Mutations in an antibody Fv designed against a RelE/StbE family toxin

The target was an addiction module toxin of the RelE/StbE family from the Terrabacteria group.

Target sequence: MKVVWNNRFKRAFKKLIKKNHELQNKITTVLILLSEDPFTPSLKSHKLTGNLSELWSCSVSYDCRIIFTFSQDKNSEESLIILVDIGSHDEVY

Starting Fv, with the heavy chain (HC) and light chain (LC) each numbered sequentially: VH: QVQLQQSGAELARPGASVKLSCKASGYTFTDYAISWVKQRTGQGLEWIGENALTMDLIYHNEKFRGKATLTADKSSSTAYVQLSSLTSEDSAVYFCARAVFLGYLDYWGQGTLVTVSA VL: DVLMTQTPLSLPVSLGDQASISCRSSQSLQLAKGINQLEWYLQKPGQSPKLLIYKGSKRASGVPDRFSGSGSGTDFTLKISRVEAEDLGVYYCFQTLHQPRTFGGGTKLEIK

All structures and binding effects described here are computed estimates that would need to be confirmed by experiment.

Following mutation of HC D to S at position 31, the first design was predicted to bind about as tightly as the starting Fv. Neither side chain at this CDR-H1 position made a lasting contact with the target, which probably explains why losing the charge mattered little. The starting Fv remained the working design.

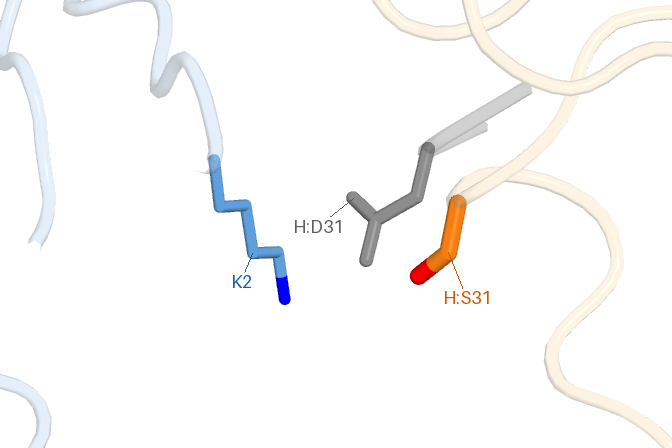
HC D to S at position 31 is shown with target K2, with the old side chain gray, the new one orange and the target blue. In every panel, a dashed line is a polar contact in that particular model; a bond that most other predictions lack is treated as absent in the text.

The modeled complex suggested that HC L to T at position 102 left binding essentially unchanged. In CDR-H3, leucine had rested against target T28 and I32, whereas the smaller threonine kept only I32. Neighboring HC F101 gained contact with target I32, possibly compensating. The mutation was not adopted.

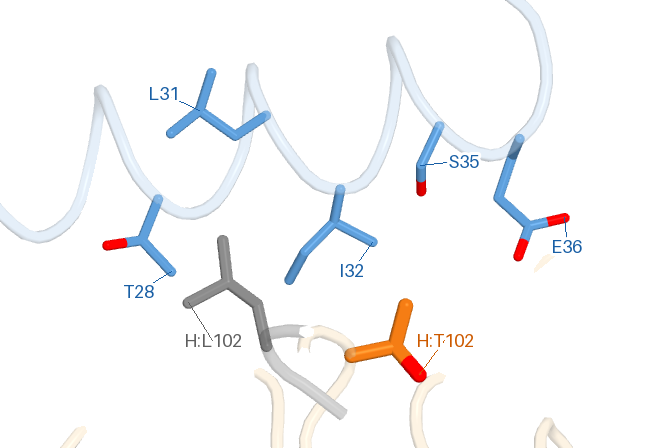
HC L to T at position 102 is shown with target T28, L31, I32, S35 and E36.

HC M to L at position 55 was expected to improve binding. Like methionine, leucine at this CDR-H2 position lay against target W5 and F13, and the residue added a backbone hydrogen bond to target K14. The less flexible side chain may have settled more readily against these aromatic rings. This became the working design.

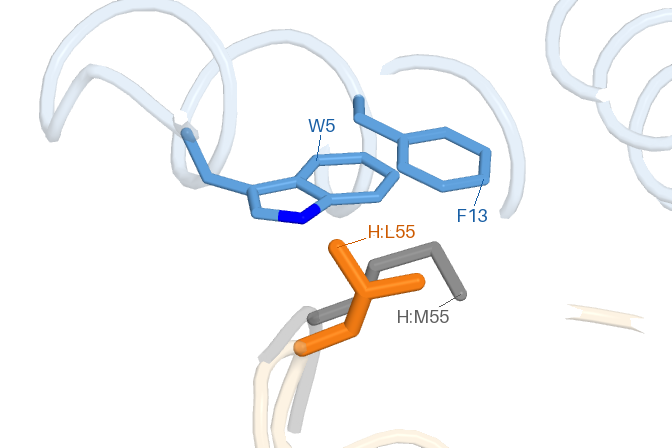
HC M to L at position 55 is shown with target W5 and F13.

For the design with LC I to N at position 35, the interface was predicted to bind worse. The CDR-L1 isoleucine had leaned against target E36, which asparagine only grazed. A nonpolar side chain may have covered the carbon portion of the glutamate better than a short amide did. Isoleucine was retained.

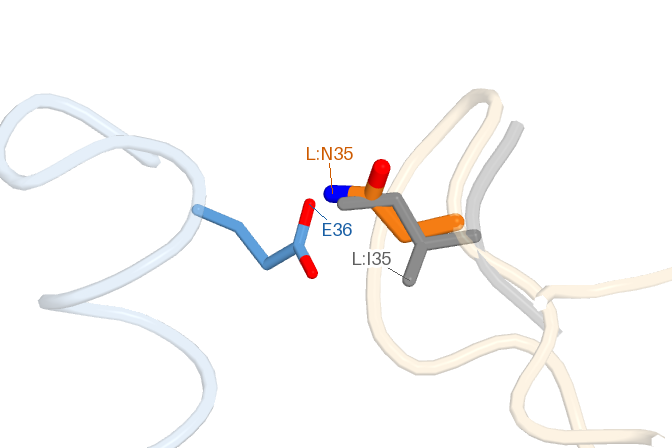
LC I to N at position 35 is shown with target E36.

With LC L to G at position 97, the modeled complex seemed more loosely bound. The CDR-L3 leucine had only brushed target T29, and glycine made no stable contact. Losses appeared elsewhere, in the backbone hydrogen bond from HC T54 to target K10 and the packing of HC Y59 with target T28 and LC Q99 with target N25. Glycine may have loosened the loop and shifted the wider interface, so leucine stayed.

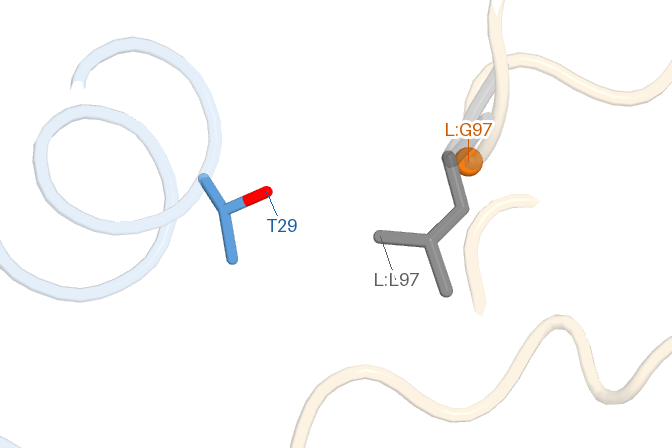
LC L to G at position 97 is shown with target T29.

Following mutation of HC Y to F at position 59, the Fv was predicted to bind less tightly. The CDR-H2 tyrosine had contacted target Q24 and T28 and formed a hydrogen bond to T28. Phenylalanine, which lacks the hydroxyl, kept only Q24, suggesting that this bond anchored the ring. Elsewhere, LC Q37 gained contact with target I32 while LC Q99 lost target N25. The working design was unchanged.

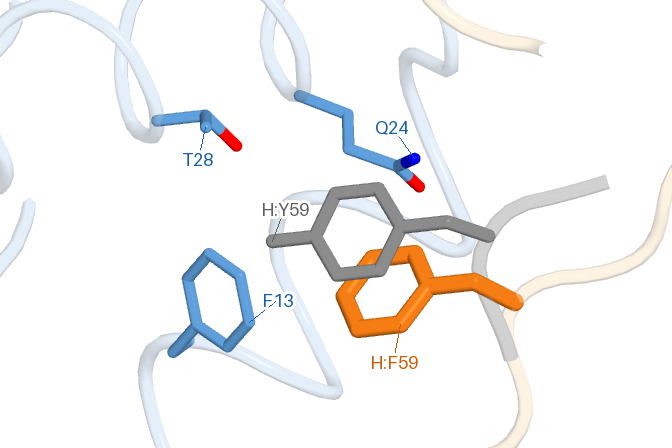
HC Y to F at position 59 is shown with target F13, Q24 and T28.

Modeling suggested that HC Y to W at position 59 loosened binding relative to the working design. No reliable bound arrangement emerged, so the new contacts could not be assessed. The larger indole may have been unable to reproduce the fit of tyrosine against target Q24 and T28. The mutation was discarded.

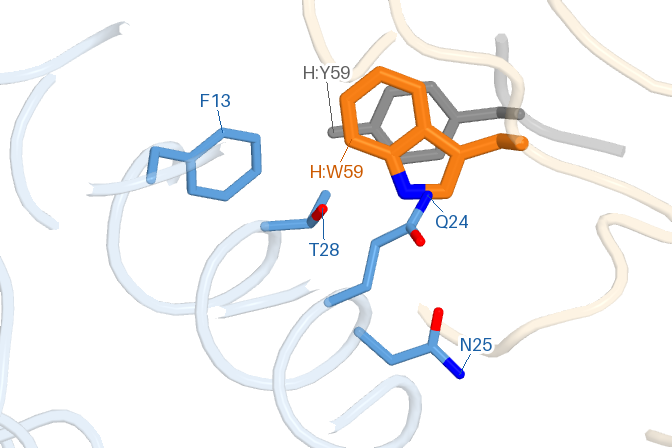
HC Y to W at position 59 is shown with target F13, Q24, N25 and T28.

LC Q to F at position 99 was expected to strengthen binding. Glutamine at this CDR-L3 position had contacted target N25, and phenylalanine extended the contact to target T28. Although both target residues are polar, a flat ring plausibly covered this turn of helix better than a flexible amide. The mutation was carried forward.

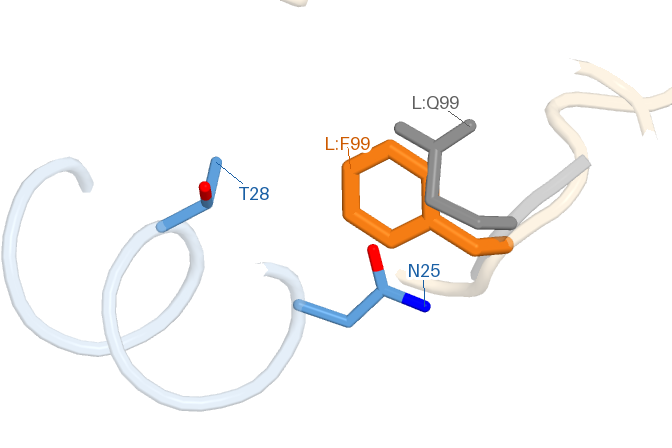
LC Q to F at position 99 is shown with target N25 and T28.

For the design with HC Y to H at position 59, predicted binding was far worse. The bound geometry was too uncertain to show what replaced the tyrosine contacts with target Q24 and T28. Histidine can form hydrogen bonds but has a shorter reach. Together, the substitutions here suggested a need for both the tyrosine ring and its hydroxyl, and tyrosine was kept.

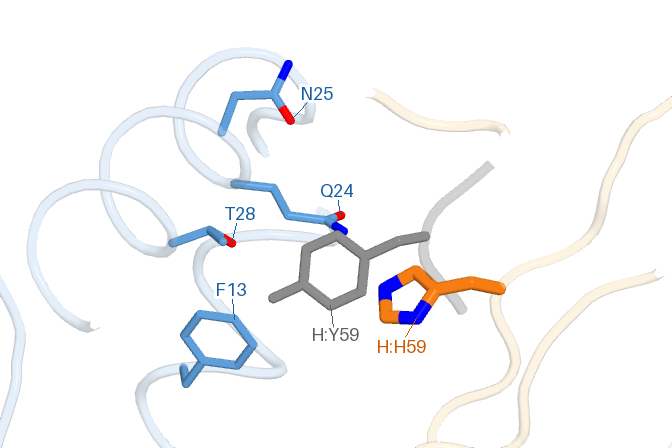
HC Y to H at position 59 is shown with target F13, Q24, N25 and T28.

With HC L to Y at position 57, the modeled complex seemed more tightly bound. The CDR-H2 leucine had lain against target F13 and I17. Tyrosine preserved those contacts, reached target K14 and Q24, and formed a hydrogen bond to Q24, while HC L102 gained contact with target L31. These gains apparently outweighed the loss of the salt bridge between HC D56 and target K14 and of backbone hydrogen bonds from HC L55 to target K14 and HC I58 to target Q24. This became the working design.

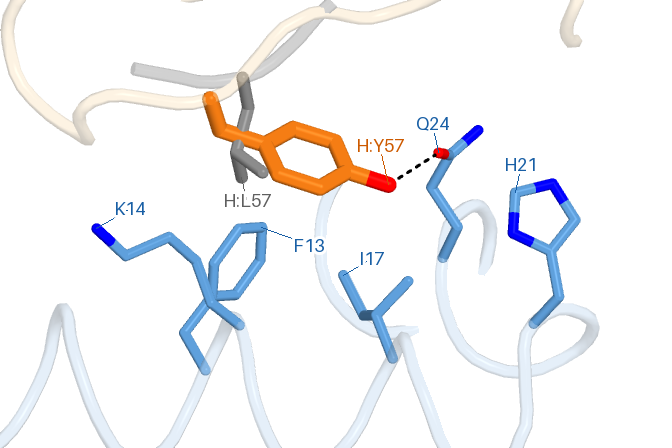
HC L to Y at position 57 is shown with target F13, K14, I17, H21 and Q24.

Following mutation of HC Y to S at position 57, the Fv was predicted to bind far less tightly. Serine still formed a hydrogen bond to target Q24 but lost the packing against target F13, K14, I17 and Q24. The HC D56 salt bridge and HC I58 backbone hydrogen bond returned without rescuing the design, implying that the value of tyrosine lay largely in the surface its ring covered. Tyrosine was retained.

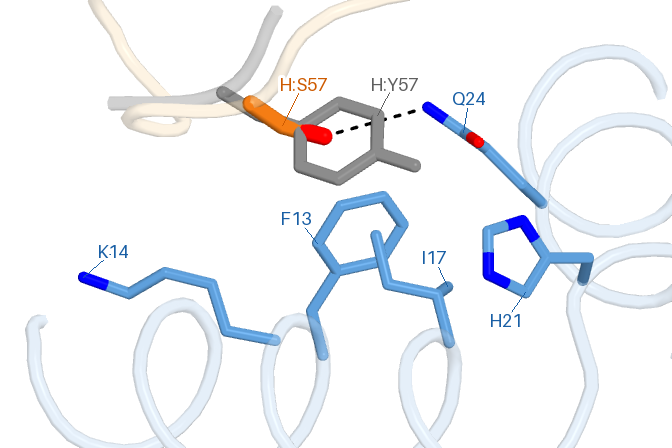
HC Y to S at position 57 is shown with target F13, K14, I17, H21 and Q24.

The modeled complex suggested that HC L to I at position 55 loosened binding. In the working design, leucine nestled against target W5, F9 and F13. Isoleucine exchanged F9 for target K10 and made a backbone hydrogen bond to target K14. Although LC I35 gained packing with target E36, HC T54 lost target W5, and HC Y59 lost its packing and hydrogen bond with target T28. Branching nearer the backbone may have displaced CDR-H2, and the mutation was dropped.

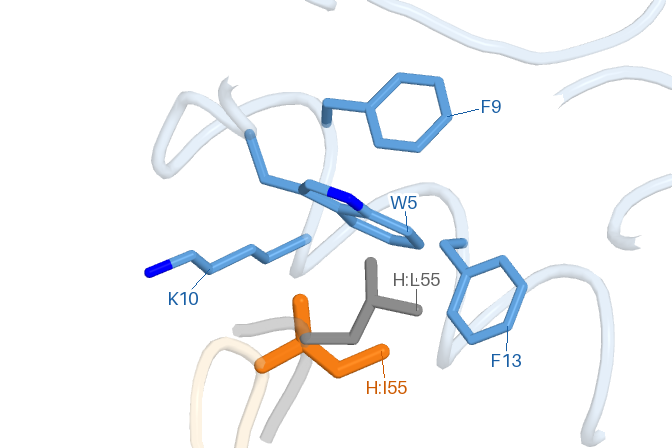
HC L to I at position 55 is shown with target W5, F9, K10 and F13.

The combination of HC L to T at position 102, LC L to I at position 31 and LC I to Q at position 35 was expected to improve binding. HC L102 had fitted against target T28, L31 and I32, whereas threonine only skimmed T28 and I32. In CDR-L1, LC I31 preserved the leucine contacts with target T29, I32 and L33. LC I35 had lightly touched target E36, and glutamine lightly touched target L33 as well. These contacts did not explain the gain, and no single mutation could be credited, although the HC mutation alone had been roughly neutral in the starting Fv. All three were carried forward.

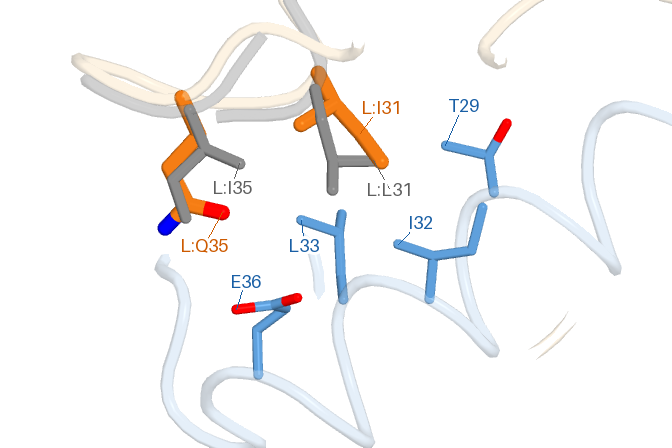
LC L to I at position 31 and LC I to Q at position 35 are shown with target T29, I32, L33 and E36.

For the design with LC R to Y at position 101, predicted binding was about the same. The CDR-L3 arginine had grazed target T28 and I32, and tyrosine grazed only T28. HC F101 gained contact with target T28, and LC L97 and F99 gained backbone hydrogen bonds to target N25. Why these additions brought no clear benefit was not evident, and arginine stayed.

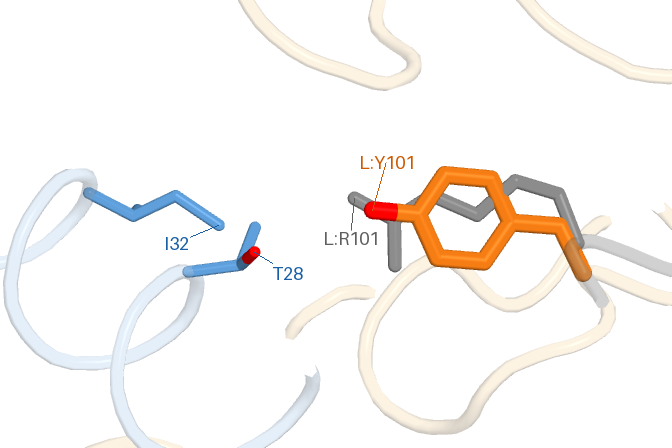
LC R to Y at position 101 is shown with target T28 and I32.

With HC T to P at position 54, the modeled complex seemed about as tightly bound as the working design. Both residues sat against target W5, suggesting that this part of CDR-H2 tolerated a more rigid backbone and did not depend on the threonine hydroxyl. The mutation was not adopted.

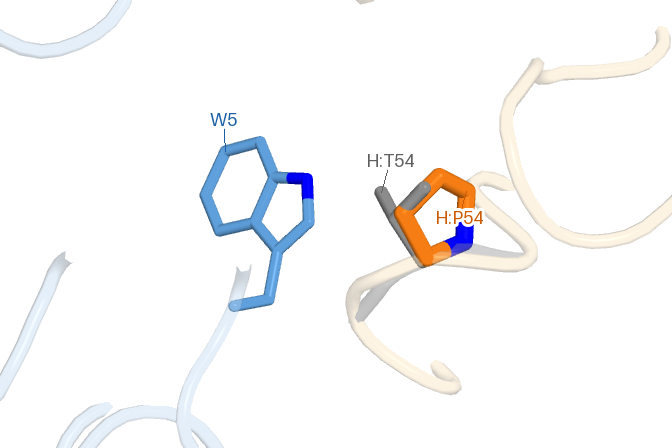
HC T to P at position 54 is shown with target W5.

The best design overall carried HC L55, Y57 and T102 together with LC I31, Q35 and F99, and it was predicted to bind far better than the starting Fv. Its interface was modeled with confidence.

Final sequence: VH: QVQLQQSGAELARPGASVKLSCKASGYTFTDYAISWVKQRTGQGLEWIGENALTLDYIYHNEKFRGKATLTADKSSSTAYVQLSSLTSEDSAVYFCARAVFTGYLDYWGQGTLVTVSA VL: DVLMTQTPLSLPVSLGDQASISCRSSQSLQIAKGQNQLEWYLQKPGQSPKLLIYKGSKRASGVPDRFSGSGSGTDFTLKISRVEAEDLGVYYCFQTLHFPRTFGGGTKLEIK

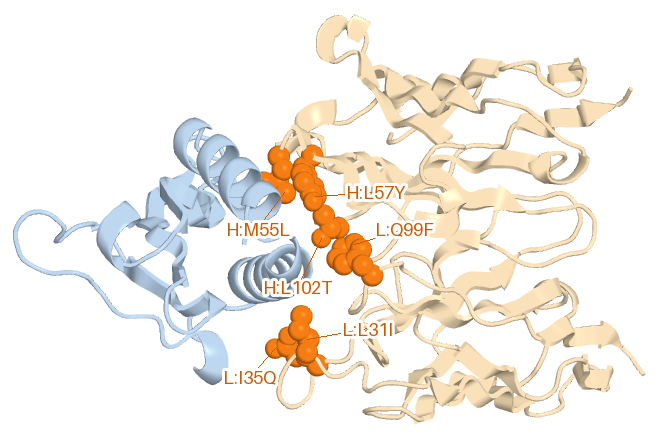
The whole final complex is shown with the target pale blue, the Fv pale orange and the side chains that differ from the start as orange spheres.

Overall, the predictions favored a binder that covered target W5 and the target helices with closely fitted nonpolar and aromatic side chains. In CDR-H2, this meant leucine at HC 55 against target W5, F9 and F13, tyrosine at HC 57 across target F13, I17 and Q24, and tyrosine at HC 59 with a hydrogen bond to target T28. Phenylalanine was favored at LC 99, over target N25 and T28. The interface also included HC T54 against target W5, HC F101 against target W5, L31 and I32, LC I31 against target T29, I32 and L33, and a salt bridge from LC K55 to target E36, although the need for these contacts was not tested separately. The predictions disfavored isoleucine at HC 55, serine at HC 57, other aromatic residues at HC 59, asparagine at LC 35 and glycine at LC 97. Around HC 57, they favored broad side-chain packing even at the cost of a nearby salt bridge.